# Engineering a nanobody against a HicA family toxin

The target was a bacterial HicA family toxin from a type II toxin-antitoxin system.

Target sequence: MARLKPLPFREIKRRLELKGFVEASQRGSHVKFIRRSLTSIDTVVVPKKTEVPVGTLRSILSQAHIRPEDWDRLE

Starting nanobody, numbered sequentially along the chain: QLQLVESGGGLVQPGGSLRLSCEASGFTVSDNDMAWYRQAPGKQRELVAFILFNDKIVYADSVKGRFTISRDNAKNTVYLQMNSLRPEDTAIYYCAKQGADENGIQRFYWGKGTPVTVSS

Folding the sequences together gives this model.
């Protein structure tokens, strides 16, 4: 799906939290989120920006192991 | 130049203990998120324990209560105390520093690994 749009940090955080991530730490303008599962721990780092560009968002989804179609459903 | 050097691995019987060490150079461990990962033969590398720069600690469920991550800032070293070891803990254990590049993409810096074998 090539429908990703730039999003603000607050919306990215909201969607990550819906997928089970919790905010774990912040270093400068970057926030780390962690999700525990039975067999693994997923981590993702998100820049705290009013507009996170699509390229960075694709990387965030890849790090979080979230499919773009599942992401779009959280709008 | 960043370096992470693990030591302390070896052969141990089930129920035994080992203490792994990760000595860092080129950066300060207390200013960084530090982790231990492990990789068993034929498996993907998995997170064992994280110690964040804000002192928050996260463990994989499989090691919780048996393993303890810590650091010694004076020695710039991260430790993994492994108690009640089981054969399924057999793996190469890697120390890692996690950061993010300018674009927010995660970047891991890995040590060479230290092998741990738990067998009777």
């Amino acid at each position: 799906m090539a429908r990703l749009k730039p999003l603000p940090f607050r919306e990215i955080k909201r969607r990550l939290e819906l997928k089970g991530f919790v905010e774990a730490s912040q270093r400068g303008s970057h926030v780390k989120f962690i999700r525990r599962s039975l067999t693994s721990i997923d981590t993702v780092v998100v820049p705290k920006k009013t507009e996170v560009p699509v390229g960075t968002l694709r990387s965030i989804l890849s790090q979080a192991h979230i499919r773009p179609e599942d992401w779009d459903r959280l709008e | 130049q960043l370096q992470l050097v693990e030591s302390g691995g070896g052969l141990v019987q089930p129920g035994g203990s080992l203490r792994l060490s990760c000595e860092a150079s080129g950066f300060t461990v207390s200013d960084n998120d530090m982790a231990w990962y492990r990789q068993a033969p034929g498996k993907q590398r998995e997170l064992v324990a994280f110690i964040l720069f804000n002192d928050k600690i996260v463990y994989a469920d499989s090691v919780k209560g048996r393993f303890t991550i810590s650091r010694d800032n004076a020695k710039n070293t991260v430790y993994l105390q492994m108690n009640s070891l089981r054969p399924e803990d057999t793996a190469i254990y890697y120390c890692a520093k996690q950061g993010a590049d300018e674009n927010g993409i995660q970047r891991f810096y890995w040590g060479k690994g230290t092998p741990v074998t738990v067998s009777s």

All structures and all effects of substitutions were inferred by computation, not measured.

## The three binding loops

Round 1 put proline in place of the binder's Asp33 and leucine in place of Val58. Put simply, the nanobody was predicted to stick less tightly. CDR1 lost a charge and some backbone freedom, while CDR2 gained bulk. Neither design settled into a reliable position on the target, so contacts could not explain the result. The start remained the parent sequence.

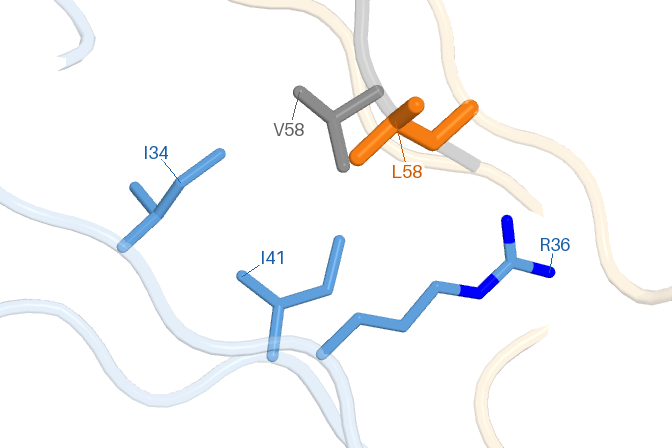
Leucine in place of Val58 near target Ile34, Arg36 and Ile41, with the old side chain gray, the new one orange and target residues blue. Dashes in these pictures mark polar contacts in a single prediction; the discussion ignores those that don't recur across predictions.

Round 2 tried arginine in place of Phe50 and aspartate in place of Asn54, which the modelling suggested hindered recognition of the target. Both substitutions brought charges into CDR2, one at the expense of an aromatic ring. How either design bound was unresolved, and the pair was dropped.

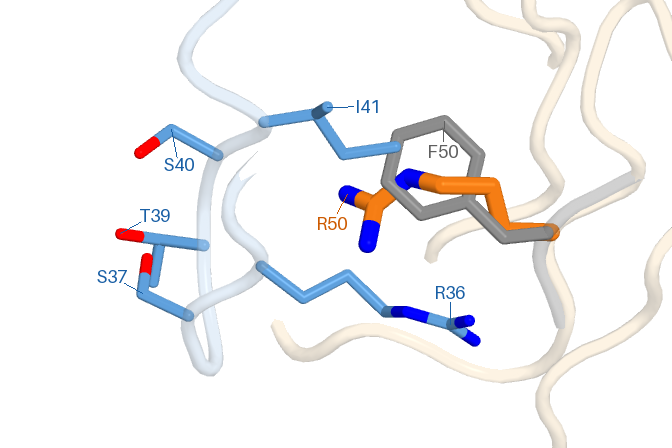
Arginine in place of Phe50 near target Arg36, Thr39 and Ile41, with the old binder laid onto the new pose.

In round 3, tryptophan in place of both Asn54 and Gln98 gave worse predicted binding than the parent sequence. Large rings in CDR2 and CDR3 offered more surface to bury, but no dependable complex emerged to show why they did not help.

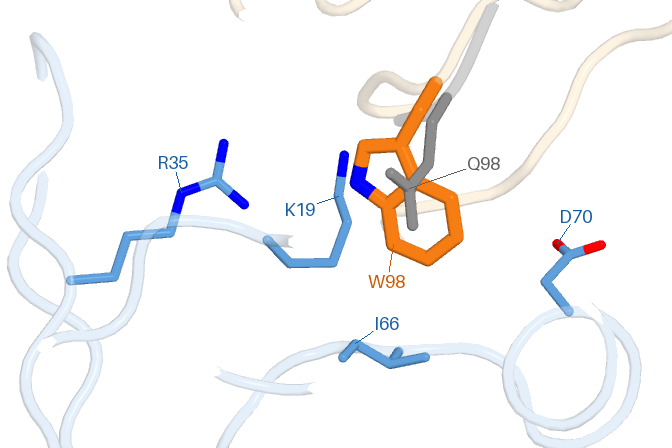
Tryptophan in place of Gln98 near target Lys19, Arg35, Ile66 and Asp70, with the old binder laid onto the new pose.

Round 4 introduced tyrosine in place of Phe50 and leucine in place of Gln106. Of parent and variant, neither was the better predicted binder. The variant did adopt a defined position: Tyr50 in CDR2 lay against target Ile34 and Thr43 and hydrogen-bonded to the latter, while Leu106 in CDR3 met target Val45 and Gln63. Plausible contacts did not amount to an advantage, and the parent was kept.

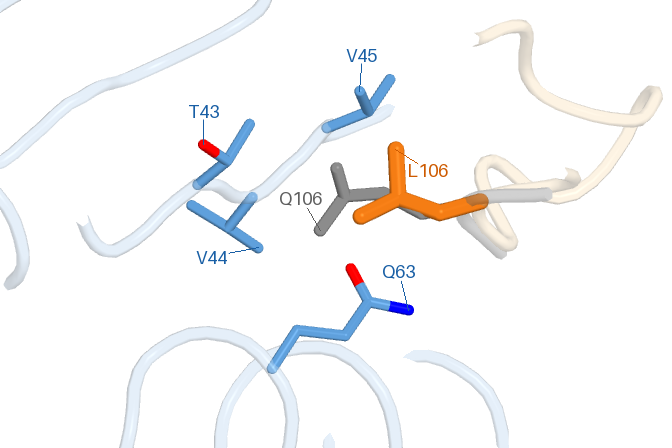
Leucine in place of Gln106 near target Thr43, Val45 and Gln63.

The round 5 mutant, with asparagine in place of Asp31, serine in place of Asp33 and proline in place of Gln106, was expected to bind less avidly than the parent sequence. It removed two negative charges from CDR1 and constrained CDR3. Its placement was too uncertain to suggest a cause.

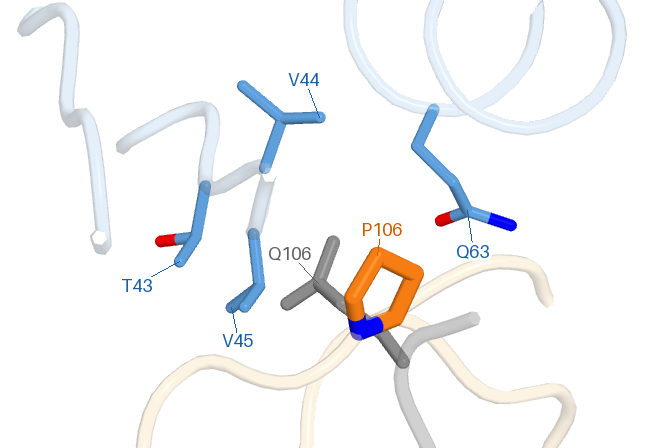
Proline in place of Gln106 near target Thr43, Val45 and Gln63.

With glutamate in place of Asp33 and isoleucine in place of Leu52, the round 6 variant looked like a worse binder in the prediction. These were conservative changes, lengthening an acid in CDR1 and moving a branch point in CDR2. No trustworthy contacts were available to account for the loss.

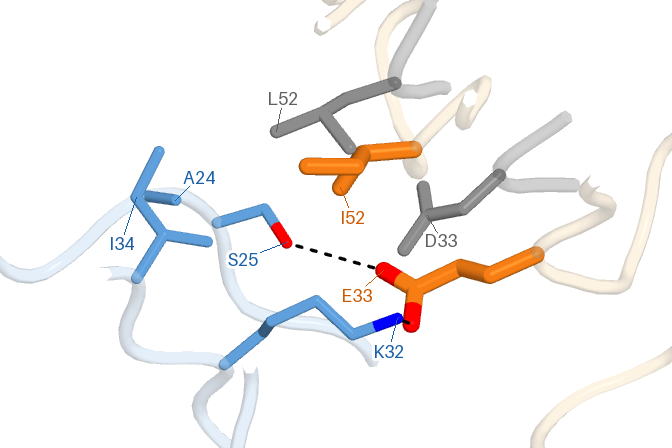
Isoleucine in place of Leu52 and glutamate in place of Asp33 near target Ala24, Ser25, Lys32 and Ile34.

Round 7 combined tyrosine in place of Phe50, isoleucine in place of Leu52 and phenylalanine in place of Gln98. In short, the modelled grip loosened. In this combination of CDR2 and CDR3 changes, Tyr50 came without a settled binding position, leaving the decline unexplained. The start was still the parent sequence.

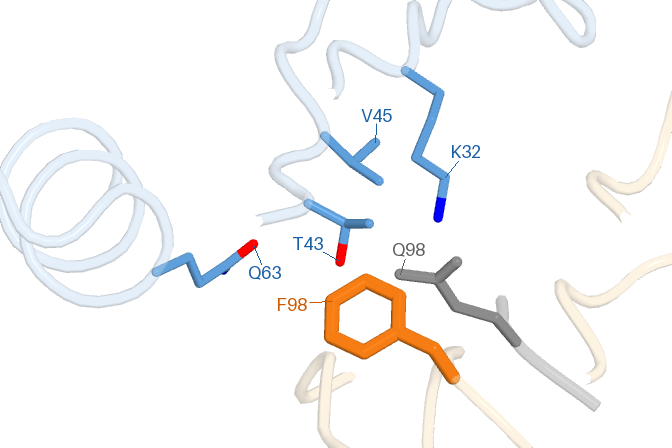
Phenylalanine in place of Gln98 near target Lys32, Thr43, Val45 and Gln63.

## The CDR3 loop

Round 8 placed threonine in place of Gly99 and glutamate in place of Ala100, and the modelling suggested greatly enhanced recognition. The nanobody now took up a defined position, with Glu100 resting against target His30 and hydrogen-bonding to it, a natural pairing of carboxylate and imidazole. Thr99 made no consistent contact, although replacing a flexible glycine may have steadied the loop. Their contributions could not be separated, and both entered the parent sequence.

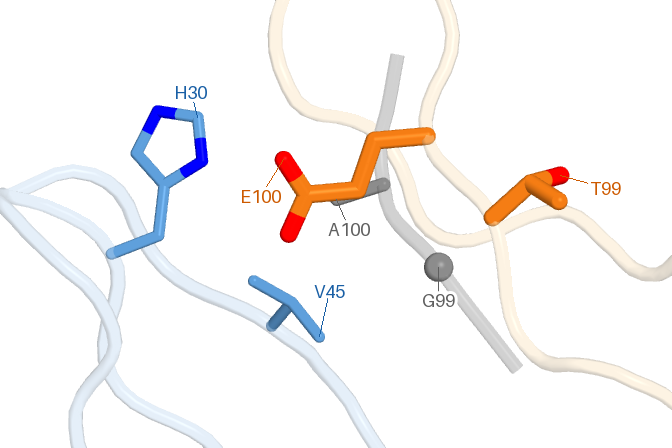
Glutamate in place of Ala100 and threonine in place of Gly99 near target His30 and Val45.

In round 9, valine in place of Ile105 and histidine in place of Gln106 gave far worse predicted binding than the new parent. Gln106 had hydrogen-bonded to target Lys32, Thr43 and, through its backbone, Gln63, while lying against Val45. Histidine bonded to Thr43 and Gln63 but gave up Lys32 and Val45. Ile105 had rested on Thr56 and Ser59 of the target's helix, whereas valine only grazed Ser59 and Gln63. The binder's Glu100 also lost its bond to His30, suggesting a wider disturbance of the loop.

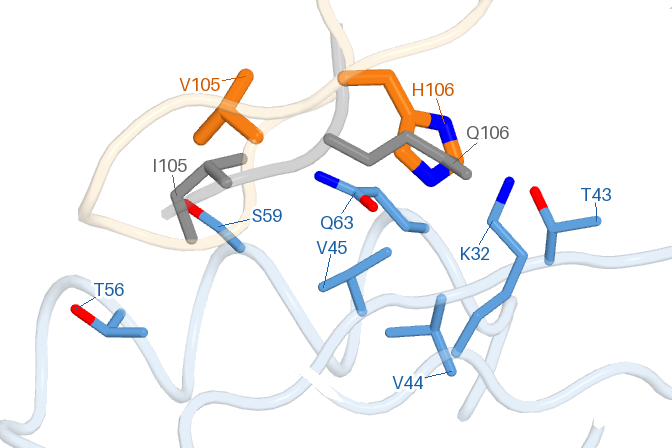
Histidine in place of Gln106 and valine in place of Ile105 near target Lys32, Thr43, Ser59 and Gln63.

## The loops facing the target's strands and helix

Round 10 tested isoleucine in place of Leu52 and serine in place of Phe53. Of the two designs, the parent sequence was the better predicted binder. In CDR2, Leu52 had touched target Ala24 and Lys32, while isoleucine touched Ser25 and Lys32 and made a backbone hydrogen bond to Arg27. Phe53 had covered target Ser25, Gln26 and Arg27, but serine found no lasting partner. Lost hydrogen bonds from binder Asn54 and Glu100 may also have contributed.

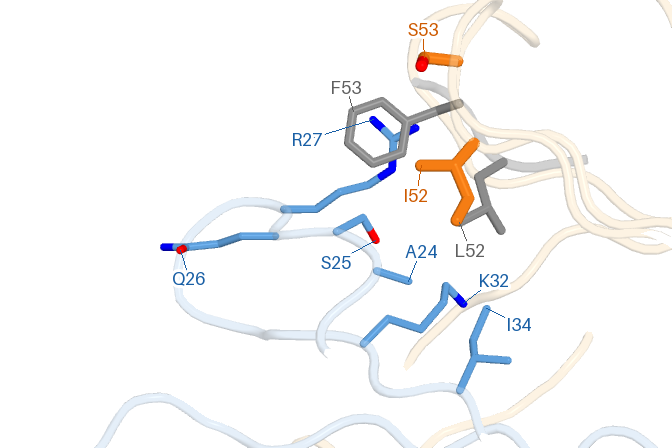
Isoleucine in place of Leu52 and serine in place of Phe53 near target Ala24, Ser25, Gln26, Arg27 and Lys32.

The round 11 mutant carried proline in place of Asn32, tyrosine in place of Leu52 and phenylalanine in place of Ile105, and was expected to bind far less avidly. In the parent, Asn32 had brushed target Arg27, Leu52 had met the strands and Ile105 the helix. With all three loops altered, the defined complex disappeared. Crowding by the rings or a constrained CDR1 could have been responsible.

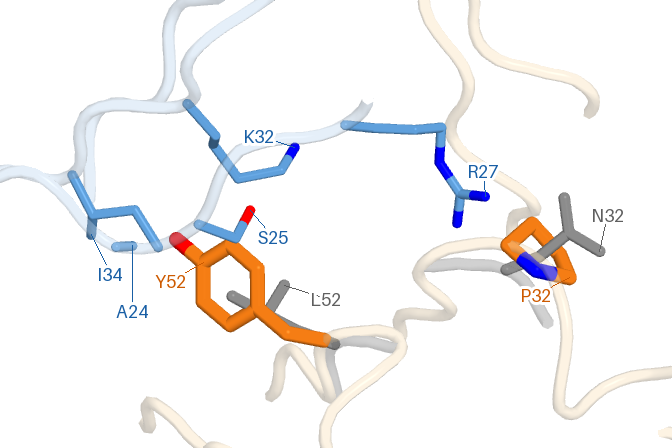
Tyrosine in place of Leu52 and proline in place of Asn32 near target Ala24, Arg27 and Lys32, with the variant laid onto the earlier design's pose.

With tyrosine in place of Asn103 and histidine in place of Arg107, the round 12 variant looked neither better nor worse in the prediction. Asn103 had only skimmed target Thr56, and tyrosine skimmed Thr56 and Pro47. Histidine gave up a faint contact with target Gln63. These CDR3 positions probably lay too near the margin to matter much, and the parent was retained.

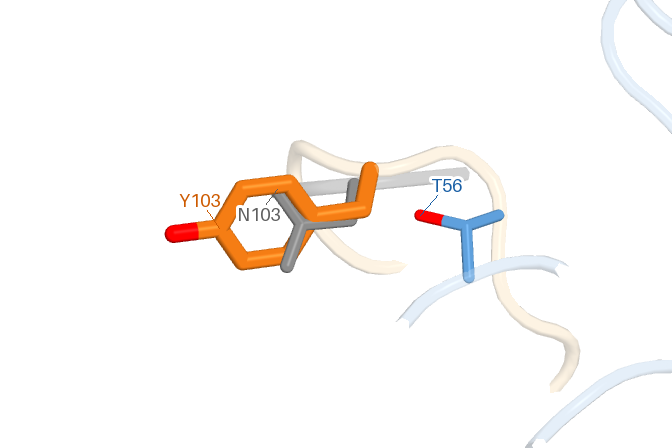
Tyrosine in place of Asn103 near target Thr56.

Round 13 put asparagine in place of Phe53 and valine in place of Ile105. Put simply, the pair was predicted to make the nanobody stick more tightly. Asn53 exchanged the ring's broad contact for a hydrogen bond to the backbone of target Gln26, a role suited to an amide. Val105, unlike in round 9, stayed against target Thr56 and Ser59.

Elsewhere, binder Asp33 gained a hydrogen bond to target Ser25 and the Tyr59 backbone gained one to target Arg36, while Asp31 lost its bond to target Arg27. The benefit may have come from this broader adjustment. Both substitutions were carried forward.

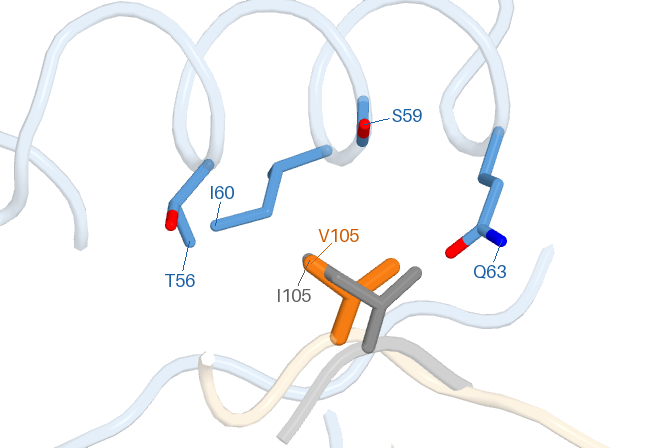
Valine in place of Ile105 near target Thr56, Ser59, Ile60 and Gln63.

Round 14 introduced leucine in place of Gly104, isoleucine in place of Val105 and tryptophan in place of Phe108, which the modelling suggested enhanced recognition. Gly104 had hardly reached the target, whereas leucine set a nonpolar side chain against target Pro47 and made a backbone hydrogen bond to Gln63. The restored Ile105 leaned on target Gln63 instead of Thr56 and Ser59. Trp108 grazed target Ile41, where phenylalanine had made no persistent contact.

In the binder's framework, Tyr37 gained a hydrogen bond to target Ser40 and Glu46 met target Thr39. A better seated CDR3 and a wider footprint plausibly explained the gain, and all three substitutions joined the parent sequence.

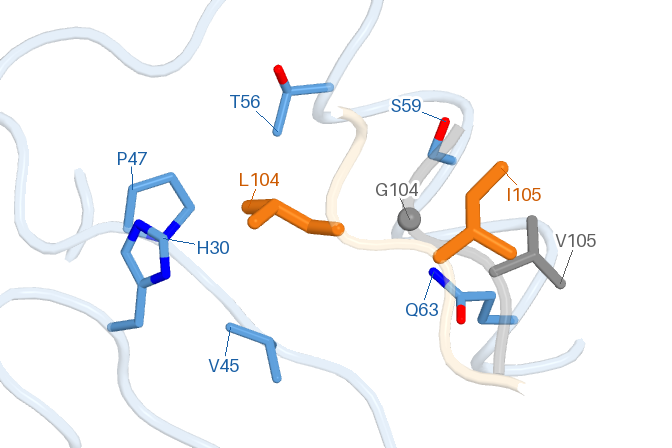
Leucine in place of Gly104 and isoleucine in place of Val105 near target Pro47, Thr56, Ser59 and Gln63, with the old binder laid onto the new pose.

## CDR2 and CDR3 along the target's strands

In round 15, tyrosine in place of Phe50 and arginine in place of Leu52 gave far worse predicted binding. Phe50 had rested on target Ile41 and Thr43, but tyrosine kept only Ile41. Arg52 retained leucine's contact with target Ala24 and added Ile34, while binder Lys56 lost Ala24. A charge beside these nonpolar residues may have been costly, although its effect was not isolated.

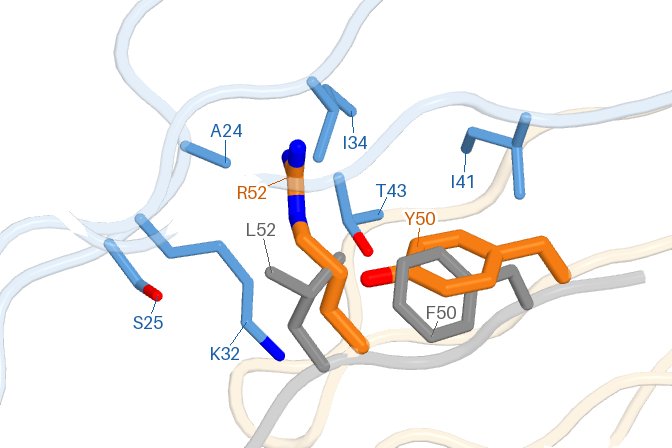
Tyrosine in place of Phe50 and arginine in place of Leu52 near target Ala24, Ile34, Ile41 and Thr43.

Round 16 tried glutamate in place of Asn53 and valine in place of Thr99. Between parent and variant, the prediction favored neither. Asn53 by now only brushed target Ser25 and Arg27, and glutamate formed a salt bridge with Arg27. Neither residue at binder position 99 engaged the target steadily. The cost of drawing charges out of water may have offset the new attraction, and the parent stayed.

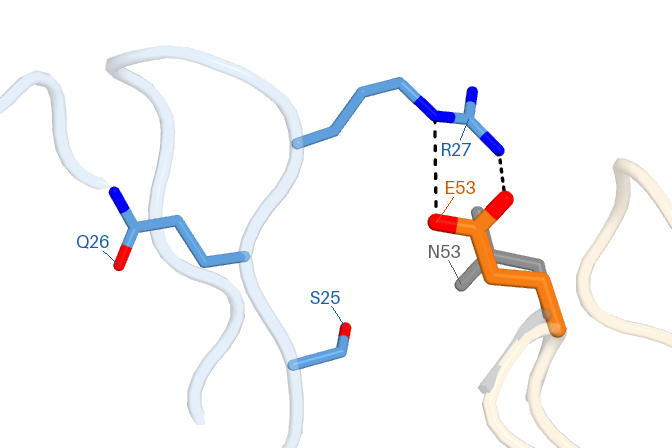
Glutamate in place of Asn53 near target Ser25, Gln26 and Arg27.

The round 17 mutant, with leucine in place of both Phe50 and Val58, was expected to bind far less avidly than the parent sequence. Leu50 made only glancing contact with target Ile34 and Thr43, and Leu58 met Ile34 where valine had met Arg36 and Ile41. Both positions thus left Ile41, and the framework lost its hold on target Thr39 and Ser40. This patch apparently needed particular shapes as well as hydrophobicity.

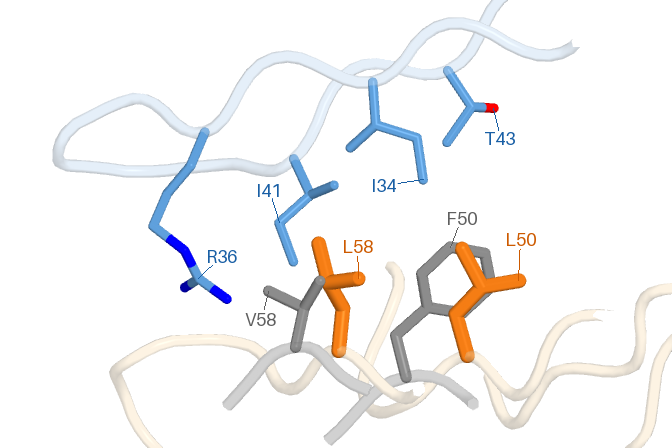
Leucine in place of Val58 and Phe50 near target Ile34, Arg36, Ile41 and Thr43.

With phenylalanine in place of Leu52, threonine in place of Leu104 and asparagine in place of Ile105, the round 18 variant looked like a far worse binder in the prediction. Phe52 reached beyond target Ala24 to Ser25, Lys32 and Ile34, and Thr104 added target His30 and Val45 to leucine's contacts. Asn105 traded packing against target Gln63 for a hydrogen bond to Ser59. Binder Phe50, however, left target Thr43, and Gln106 lost its backbone bond to Gln63. These losses and a less hydrophobic CDR3 may have outweighed the additions.

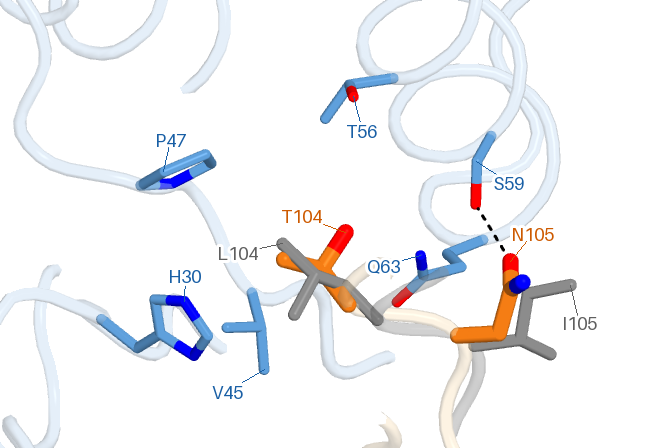
Threonine in place of Leu104 and asparagine in place of Ile105 near target His30, Val45, Pro47, Ser59 and Gln63.

## The whole interface

The best design came from round 14 and was predicted to bind far better than the start. It carried Asn53, Thr99, Glu100, Leu104 and Trp108, with position 105 returned to isoleucine.

Final sequence: QLQLVESGGGLVQPGGSLRLSCEASGFTVSDNDMAWYRQAPGKQRELVAFILNNDKIVYADSVKGRFTISRDNAKNTVYLQMNSLRPEDTAIYYCAKQTEDENLIQRWYWGKGTPVTVSS

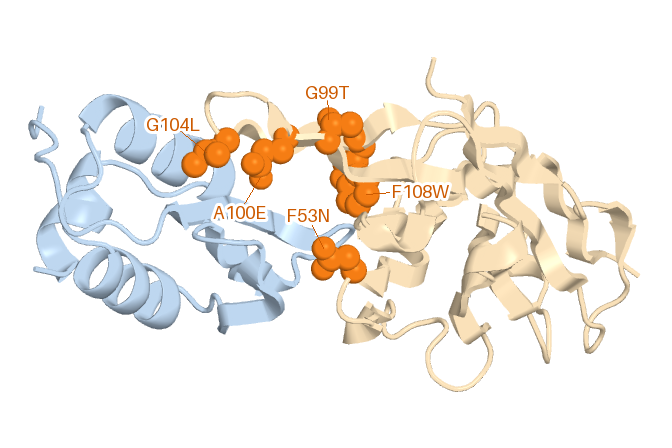
The final complex, with the target pale blue, the binder pale orange and side chains that differ from the start as orange spheres.

The predictions favored closely fitted nonpolar side chains: binder Phe50 and Val58 around target Ile41, Leu52 on target Ala24, Leu104 on target Pro47 and Ile105 on target Gln63. Polar residues complemented them. Target Lys32 formed a salt bridge with binder Asp33 and hydrogen bonds with the amides of Gln98 and Gln106, while target Arg36 paired with framework Asp61 and the Tyr59 backbone. Framework Tyr37, Glu46 and Leu47 held the target from Thr39 to Ile41.

The largest predicted gain came with Thr99 and Glu100 together. Neither was among the final interface's steady contacts, so they may have acted through loop shape. Binder positions 53, 103 and 107 tolerated some variety.

The predictions disfavored every variant that replaced Asp33, Leu52, Val58 or Gln98, and those that pulled position 50 away from target Thr43, although each carried more than one substitution. They favored preserving this fit over adding a larger ring or a peripheral salt bridge simply to make more contact.